# Mutating a nanobody against a HicB family antitoxin

The target is a type II toxin-antitoxin system HicB family antitoxin from the PVC group.

Target sequence: MKTLFDYQVACRRDDNGSFAAYAPALTGCHAIGETPEAAQSELHHVFDMIVEEYREQGKPLPADDDLPPARSG

Starting nanobody, numbered sequentially along the chain: EVQLVESGGGLVQPGGSLRLSCTTSTSLSSILKMGWYRQAPGKQRELVASITRGGSTDYADSMKGRFTISRDNARNTVFLEMNNLTTEDTAVYYCNALLDIDGETYIWYWGQGTQVTVSS

Modelled complex:
């Protein structure tokens, strides 16, 4: 079973000093925190929900084929 | 692309000591935090120790007093000194780094891991 540790994770600092962590290979896998570590911790919870969504739809999780891009949106 | 290369793992007897090294392909001044995680068979990966760019350290409770993390900026290397090892310390140890890319984007990089086996 894959975990968030199997995916590249990045985060961006926003204007107000918060951090948005995300896994580029997984659409909708992002979370906000006061620090990069807090955002990453929240991202583990988001990842669990995404895994369950894929399970319910009978779809395999995407592979981590993407390079870690600096993405907005 | 940043690479993290772990070394220093191996087989050691209970009560023994090992020092792990993690060398980065980039300056440690670009790295906000480095850390060591470990994953034993059948268990989740867990934090062992971390050290910030400013030198502040954090340790998991079960490792306090036995493990020491340190960094050498001149060699782009972070060390984990492990003492009084027990069989419960057997795991793959991974180096992790939170890299500052451009002041706005930060990326976590992982090494490929080094095996530590504690067995009599």

All structures and binding outcomes here are computed predictions, and none comes from a measurement.

## 1. L98→E + T105→E + Y106→W

The L98→E + T105→E + Y106→W variant is predicted to bind far less strongly than the starting design, which remains the baseline. In the binder's CDR3, L98 rests on target P36 and T105 grazes target C11, R12 and Y22. Binder Y106 pairs its backbone with target C11 and packs against C11 and F19. The variant cannot be placed reliably. A charge against the nonpolar proline may be costly, although no mutation is tested alone.

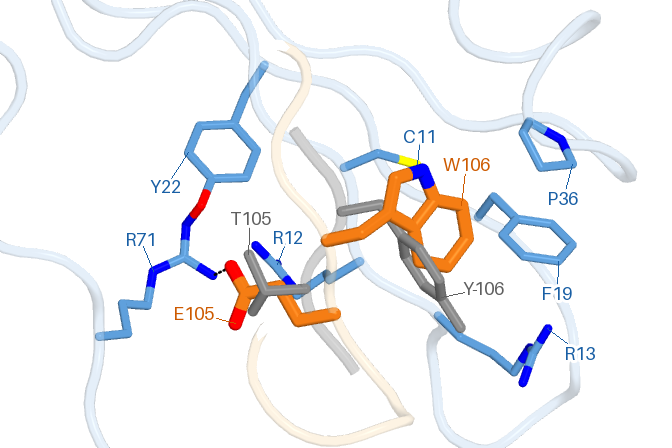
Y106→W and T105→E, with old side chains in gray, new ones in orange and target residues, including C11, R12 and F19, in blue. Here and below, any dashes link polar atoms that lie close in one sampled model; some don't hold up in repeat predictions, and the text doesn't count them.

## 2. L98→I + E104→D

Introduced into the binder, L98→I + E104→D severely compromises predicted affinity. In the baseline, L98 meets target P36 and E104 hydrogen-bonds to target R13, backbone to backbone. Both mutations are conservative, yet no dependable complex emerges. Isoleucine branches closer to the backbone than leucine and might fit the proline poorly, but the effects cannot be separated.

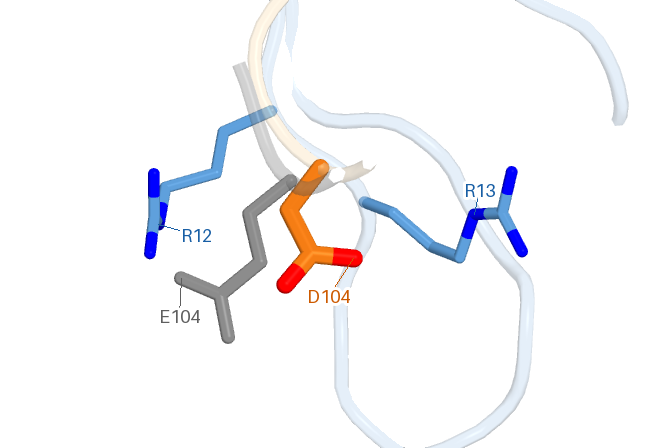
E104→D beside target R12 and R13.

## 3. K33→R + Y109→Q

The prediction for K33→R + Y109→Q is roughly affinity-neutral, and the baseline is kept. In CDR1, R33 reproduces the lysine's packing and salt bridge with target E37, suggesting that either positive side chain suits this acidic helix residue. Binder Y109 only brushes target Q8, and Q109 makes no lasting contact, so there appears to be little to lose there.

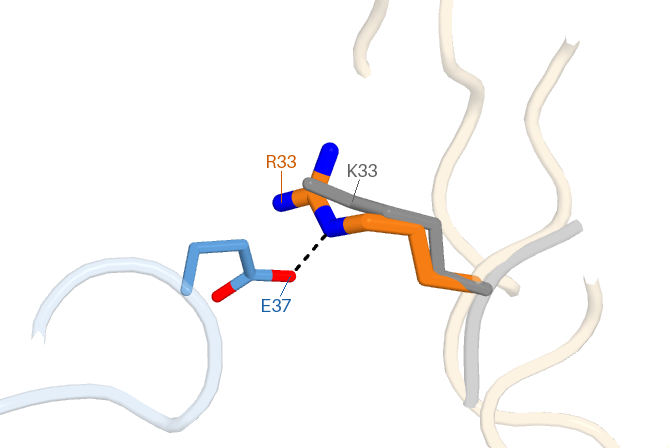
K33→R beside target E37.

## 4. T105→S + Y106→F

As a result of T105→S + Y106→F, predicted affinity is essentially neither gained nor lost, and neither mutation is adopted. Binder S105 stays in marginal contact with target C11 and R12. Binder F106 keeps the backbone bond to target C11 and the packing on C11 and F19, and also reaches R13. The tyrosine hydroxyl therefore seems dispensable.

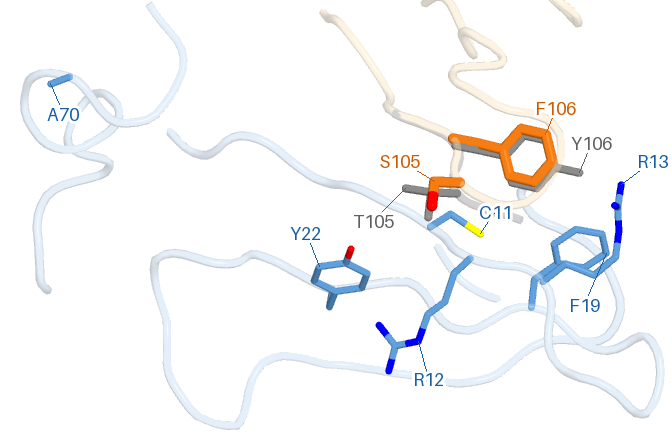
Y106→F and T105→S with target C11, R12, R13 and F19.

## 5. L98→I + Y106→V

The computed binding outlook for L98→I + Y106→V is strongly negative, so the baseline stands. Its L98 lies against target P36 and its Y106 against target C11 and F19, whereas the variant has no convincing bound arrangement. Valine may be too short to replace the ring. L98→I also appears in trial 2, which makes it suspect without isolating it.

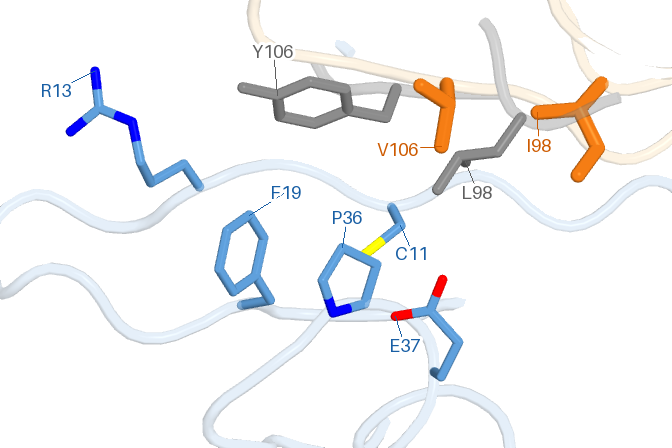
Y106→V and L98→I with target C11, F19, P36 and E37.

## 6. G103→T + T105→A

The G103→T + T105→A variant is expected to bind much more weakly than the baseline and is dropped. Binder G103 ordinarily hydrogen-bonds through its backbone to target R13, while binder T105 touches the target only lightly. Glycine may permit a loop shape that threonine resists, but the variant's position is too uncertain to confirm this.

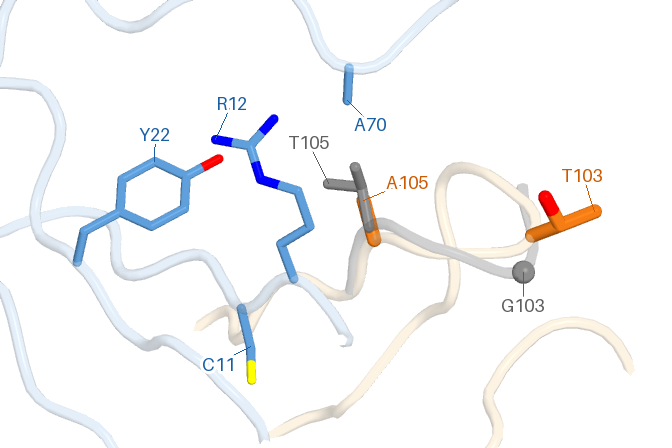
T105→A and G103→T with target C11, R12, Y22 and A70.

## 7. Y106→W + Y109→R

Introducing Y106→W + Y109→R compromises modelled affinity, and the baseline is unchanged. The mutations enlarge the ring that sits on target C11 and F19 and add a positive charge where binder Y109 skims target Q8. No reliable pose results. The bulkier indole may fit poorly, although the arginine could also contribute.

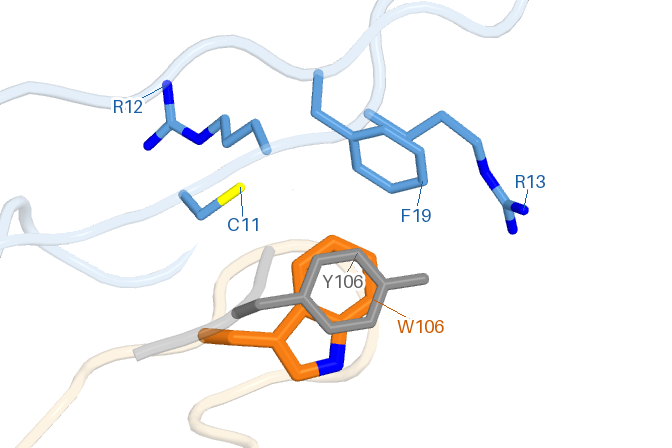
Y106→W with target C11, R12, R13 and F19.

## 8. L98→M + T105→Y + I107→V

L98→M + T105→Y + I107→V is predicted to be affinity-reducing and is not retained. Binder Y105 gains packing on target R12, and binder Y106 on target P36. However, M98 only grazes target P36 and E37, and V107 exchanges packing on target Q8 and P68 for faint contact with V9 and A10.

Backbone hydrogen bonds also vanish, from binder G103 and E104 to target R13 and from binder W108 to target V9. Weakened pairing along CDR3 plausibly outweighs the local gains.

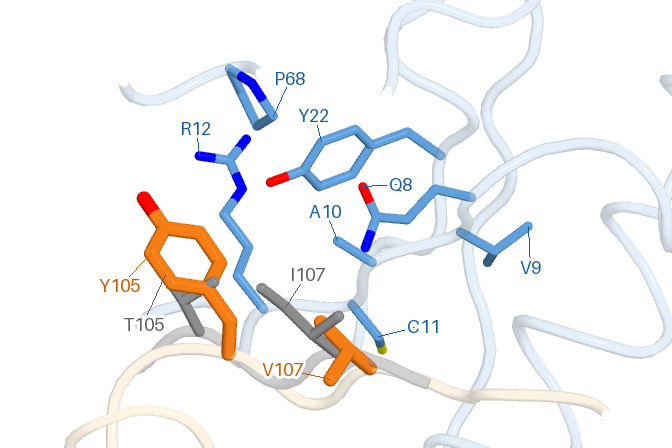
T105→Y and I107→V with target Q8, V9, A10, R12 and P68.

## 9. I101→L + T105→E + Y106→W

With I101→L + T105→E + Y106→W, predicted affinity falls, leaving the baseline in place. Binder I101 has no persistent target contact, while T105 and Y106 lie along the target strand around C11. The variant cannot be positioned with confidence. Every trial containing Y106→W so far fares worse, consistent with an oversized ring, though other mutations always accompany it.

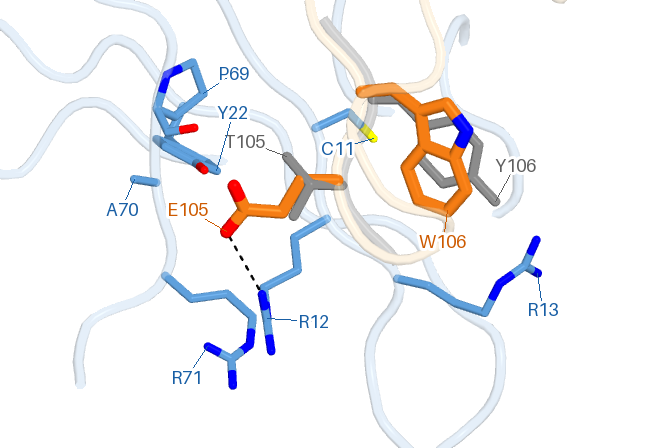
Y106→W and T105→E with target C11, R12, R13 and Y22.

## 10. G103→Q + Y106→L

The predicted binding outlook for G103→Q + Y106→L is negative, and the pair is set aside. Binder Q103 loses the glycine's backbone bond to target R13 and scarcely contacts it. Binder L106 preserves the backbone pairing with target C11 and packs on C11, F19 and now P36. Either the lost bond or the replacement of a flat ring could account for the decline.

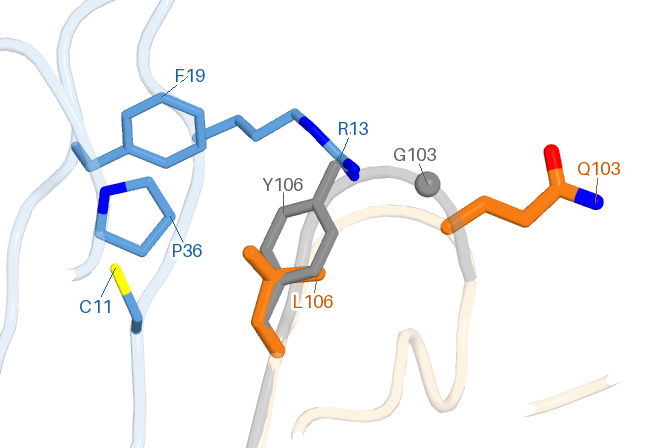
Y106→L and G103→Q with target C11, R13, F19 and P36.

## 11. K33→R + T105→D + Y106→F

The K33→R + T105→D + Y106→F variant is predicted to bind more strongly and becomes the baseline. Binder D105 forms a salt bridge with target R12, which threonine only brushed. Binder R33 maintains the bridge to target E37, and binder F106 retains the contacts with target C11 and F19.

K33→R and Y106→F each appeared in a neutral variant earlier. The new charge pair is thus a plausible explanation, but the gain belongs to the combination.

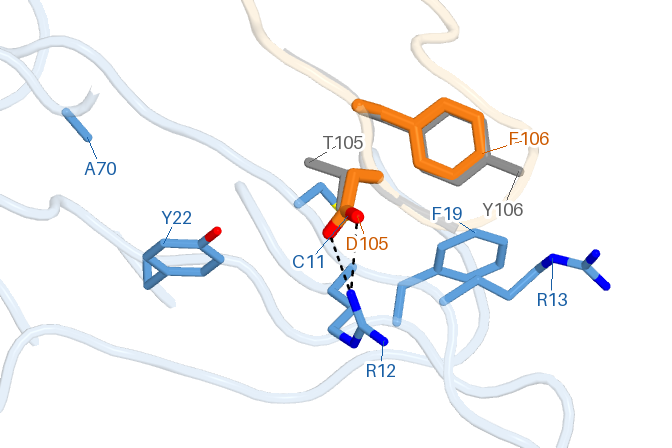
Y106→F and T105→D with target C11, R12, R13 and F19.

## 12. L32→D + W108→F

Introduced into the new baseline, L32→D + W108→F sharply lowers computed affinity and is discarded. Binder W108 pairs its backbone with target V9 and spreads across V9, A10, C11, A21, P36 and Q40, while binder L32 just reaches target P36. The variant has no trustworthy pose. Phenylalanine may cover too little of this surface, and the aspartate in CDR1 may repel target E37.

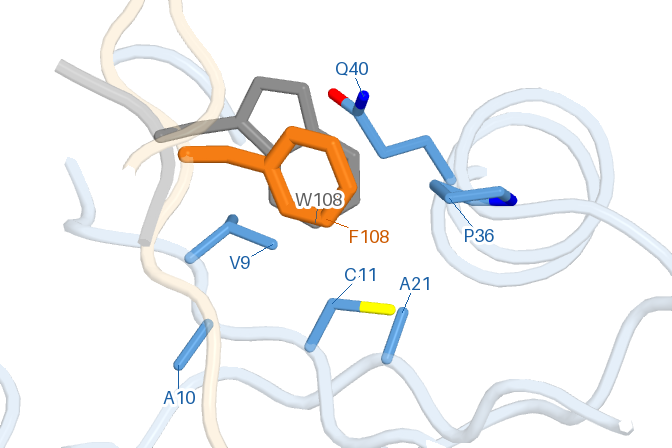
W108→F with target V9, A10, C11, A21, P36 and Q40.

## 13. L98→W + E104→I

The prediction for L98→W + E104→I is strongly affinity-reducing, so the baseline holds. Binder L98 contacts target P36 and binder E104 pairs with the backbone of target R13, but their replacements cannot be located reliably. Tryptophan might crowd the proline, while isoleucine removes a negative charge near the target's arginines.

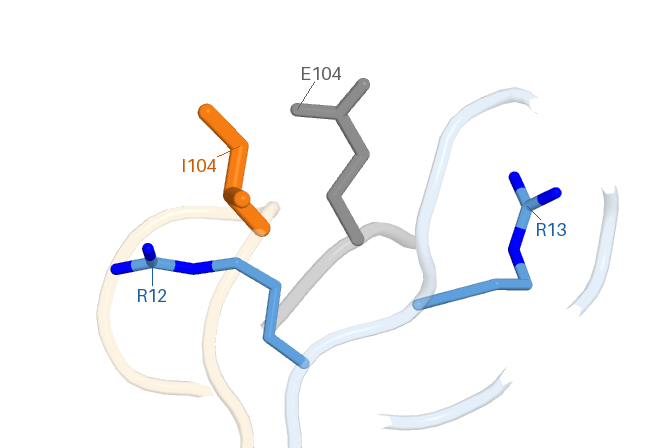
E104→I beside target R12 and R13.

## 14. G103→A + I107→T

As a result of G103→A + I107→T, much predicted affinity is lost, and neither mutation is kept. The baseline bonds to target R13 through G103 and packs on target Q8 through I107. No clear binding mode emerges for the variant. Even a methyl group at 103 may strain the loop, and threonine offers less nonpolar surface than isoleucine.

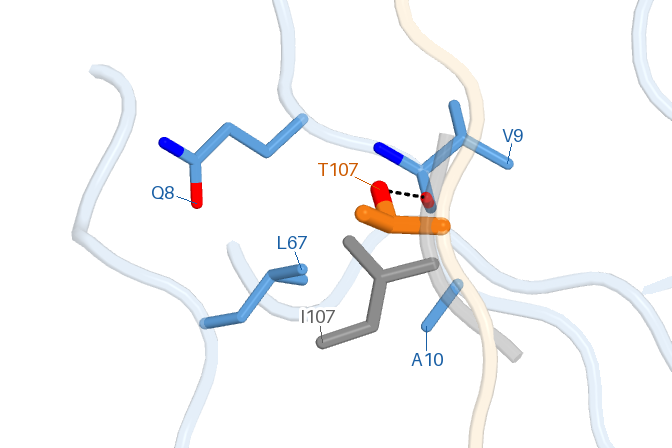
I107→T with target Q8, V9, A10 and L67.

## 15. S30→N + E104→D

The computed binding outlook for S30→N + E104→D is positive, and both mutations enter the baseline. Binder D104 keeps the backbone pairing with target R13 and adds a salt bridge to it, perhaps because the shorter side chain positions its carboxylate better. Binder position 30 makes no stable contact before or after, although an indirect effect remains possible.

E104→D also occurs in trial 2. The contrast casts further suspicion on L98→I, though the surrounding sequences differ.

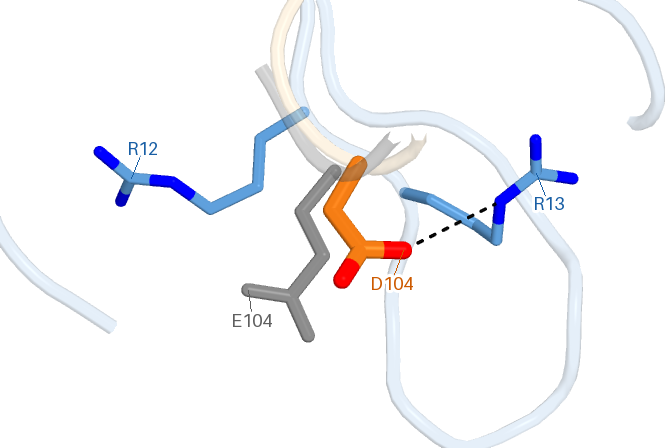
E104→D with target R12 and R13.

## 16. L32→R + L99→H

The L32→R + L99→H variant is expected to bind more strongly than the baseline and replaces it. Binder L32 has no steady contact in the preceding design, whereas R32 lies against target P36 and forms a salt bridge with target E37. Arginine seems well matched to this helix, offering an aliphatic stem and a positive tip.

Binder framework residue Y37 also gains packing on target F5. Neither residue at binder position 99 engages the target consistently, but H99 could influence the loop.

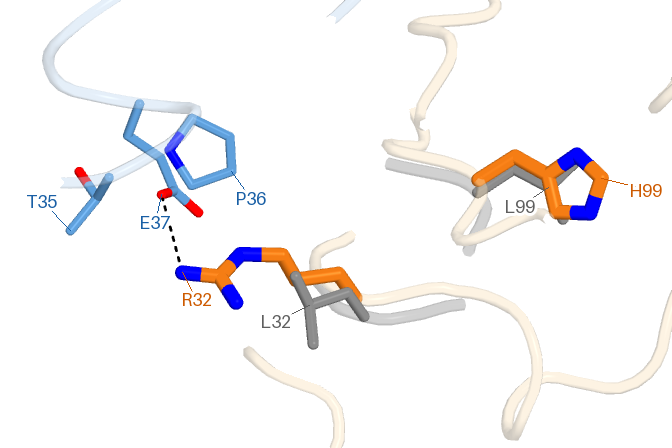
L32→R and L99→H with target T35, P36 and E37.

## 17. L98→A + F106→Y + I107→T

Introducing L98→A + F106→Y + I107→T greatly compromises predicted affinity, and the baseline is retained. Binder L98, F106 and I107 rest respectively on target P36, on C11 and F19, and on Q8. The variant yields no credible complex. Because tyrosine at 106 is tolerated in the starting design, reduced nonpolar bulk at 98, 107 or both is the likelier cause.

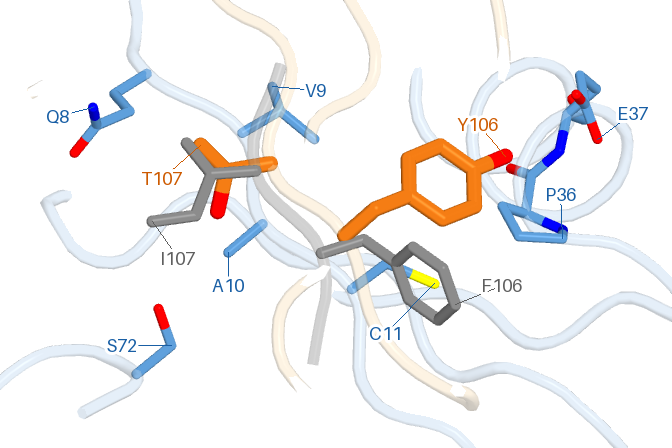
F106→Y and I107→T, with the variant laid onto the earlier design's pose, near target Q8, V9, A10, C11 and P36.

## The final design and what the target favors

The best design is that of trial 16, which is predicted to bind far more strongly than the start and has a confidently modelled interface. It carries S30→N + L32→R + K33→R + L99→H + E104→D + T105→D + Y106→F.

Final sequence: EVQLVESGGGLVQPGGSLRLSCTTSTSLSNIRRMGWYRQAPGKQRELVASITRGGSTDYADSMKGRFTISRDNARNTVFLEMNNLTTEDTAVYYCNALHDIDGDDFIWYWGQGTQVTVSS

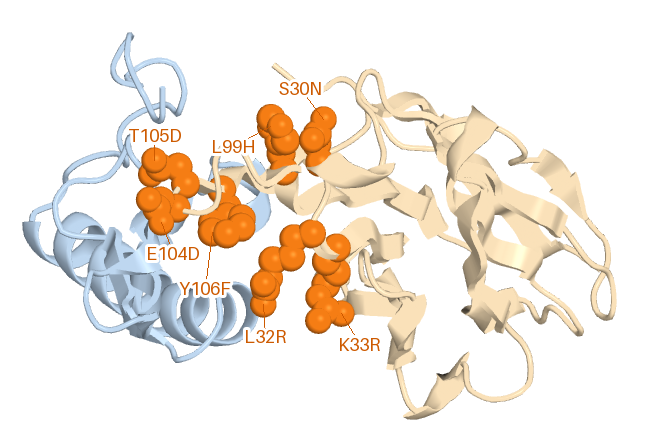
The whole final complex, with the target in pale blue, the binder in pale orange and side chains that differ from the start as orange spheres.

The predictions favor a CDR3 that runs along the target backbone, with binder positions 104, 106 and 108 hydrogen-bonded to target R13, C11 and V9. They favor keeping glycine at binder position 103, phenylalanine or tyrosine at 106, isoleucine at 107 and tryptophan at 108, with leucine at 98 against target P36. Binder framework residues Y37, R45 and W110 pack on target F5, although no trial varies them.

Around this core, the predictions favor complementary charges: aspartates at binder positions 104 and 105 for target R13 and R12, and arginine at 32 with a positive residue at 33 for target E37. They disfavor variants that replace binder L98, G103, I107 or W108, put tryptophan or an aliphatic residue at 106, or place an acid at 32. Since every trial combines mutations, these preferences for individual positions remain inferences.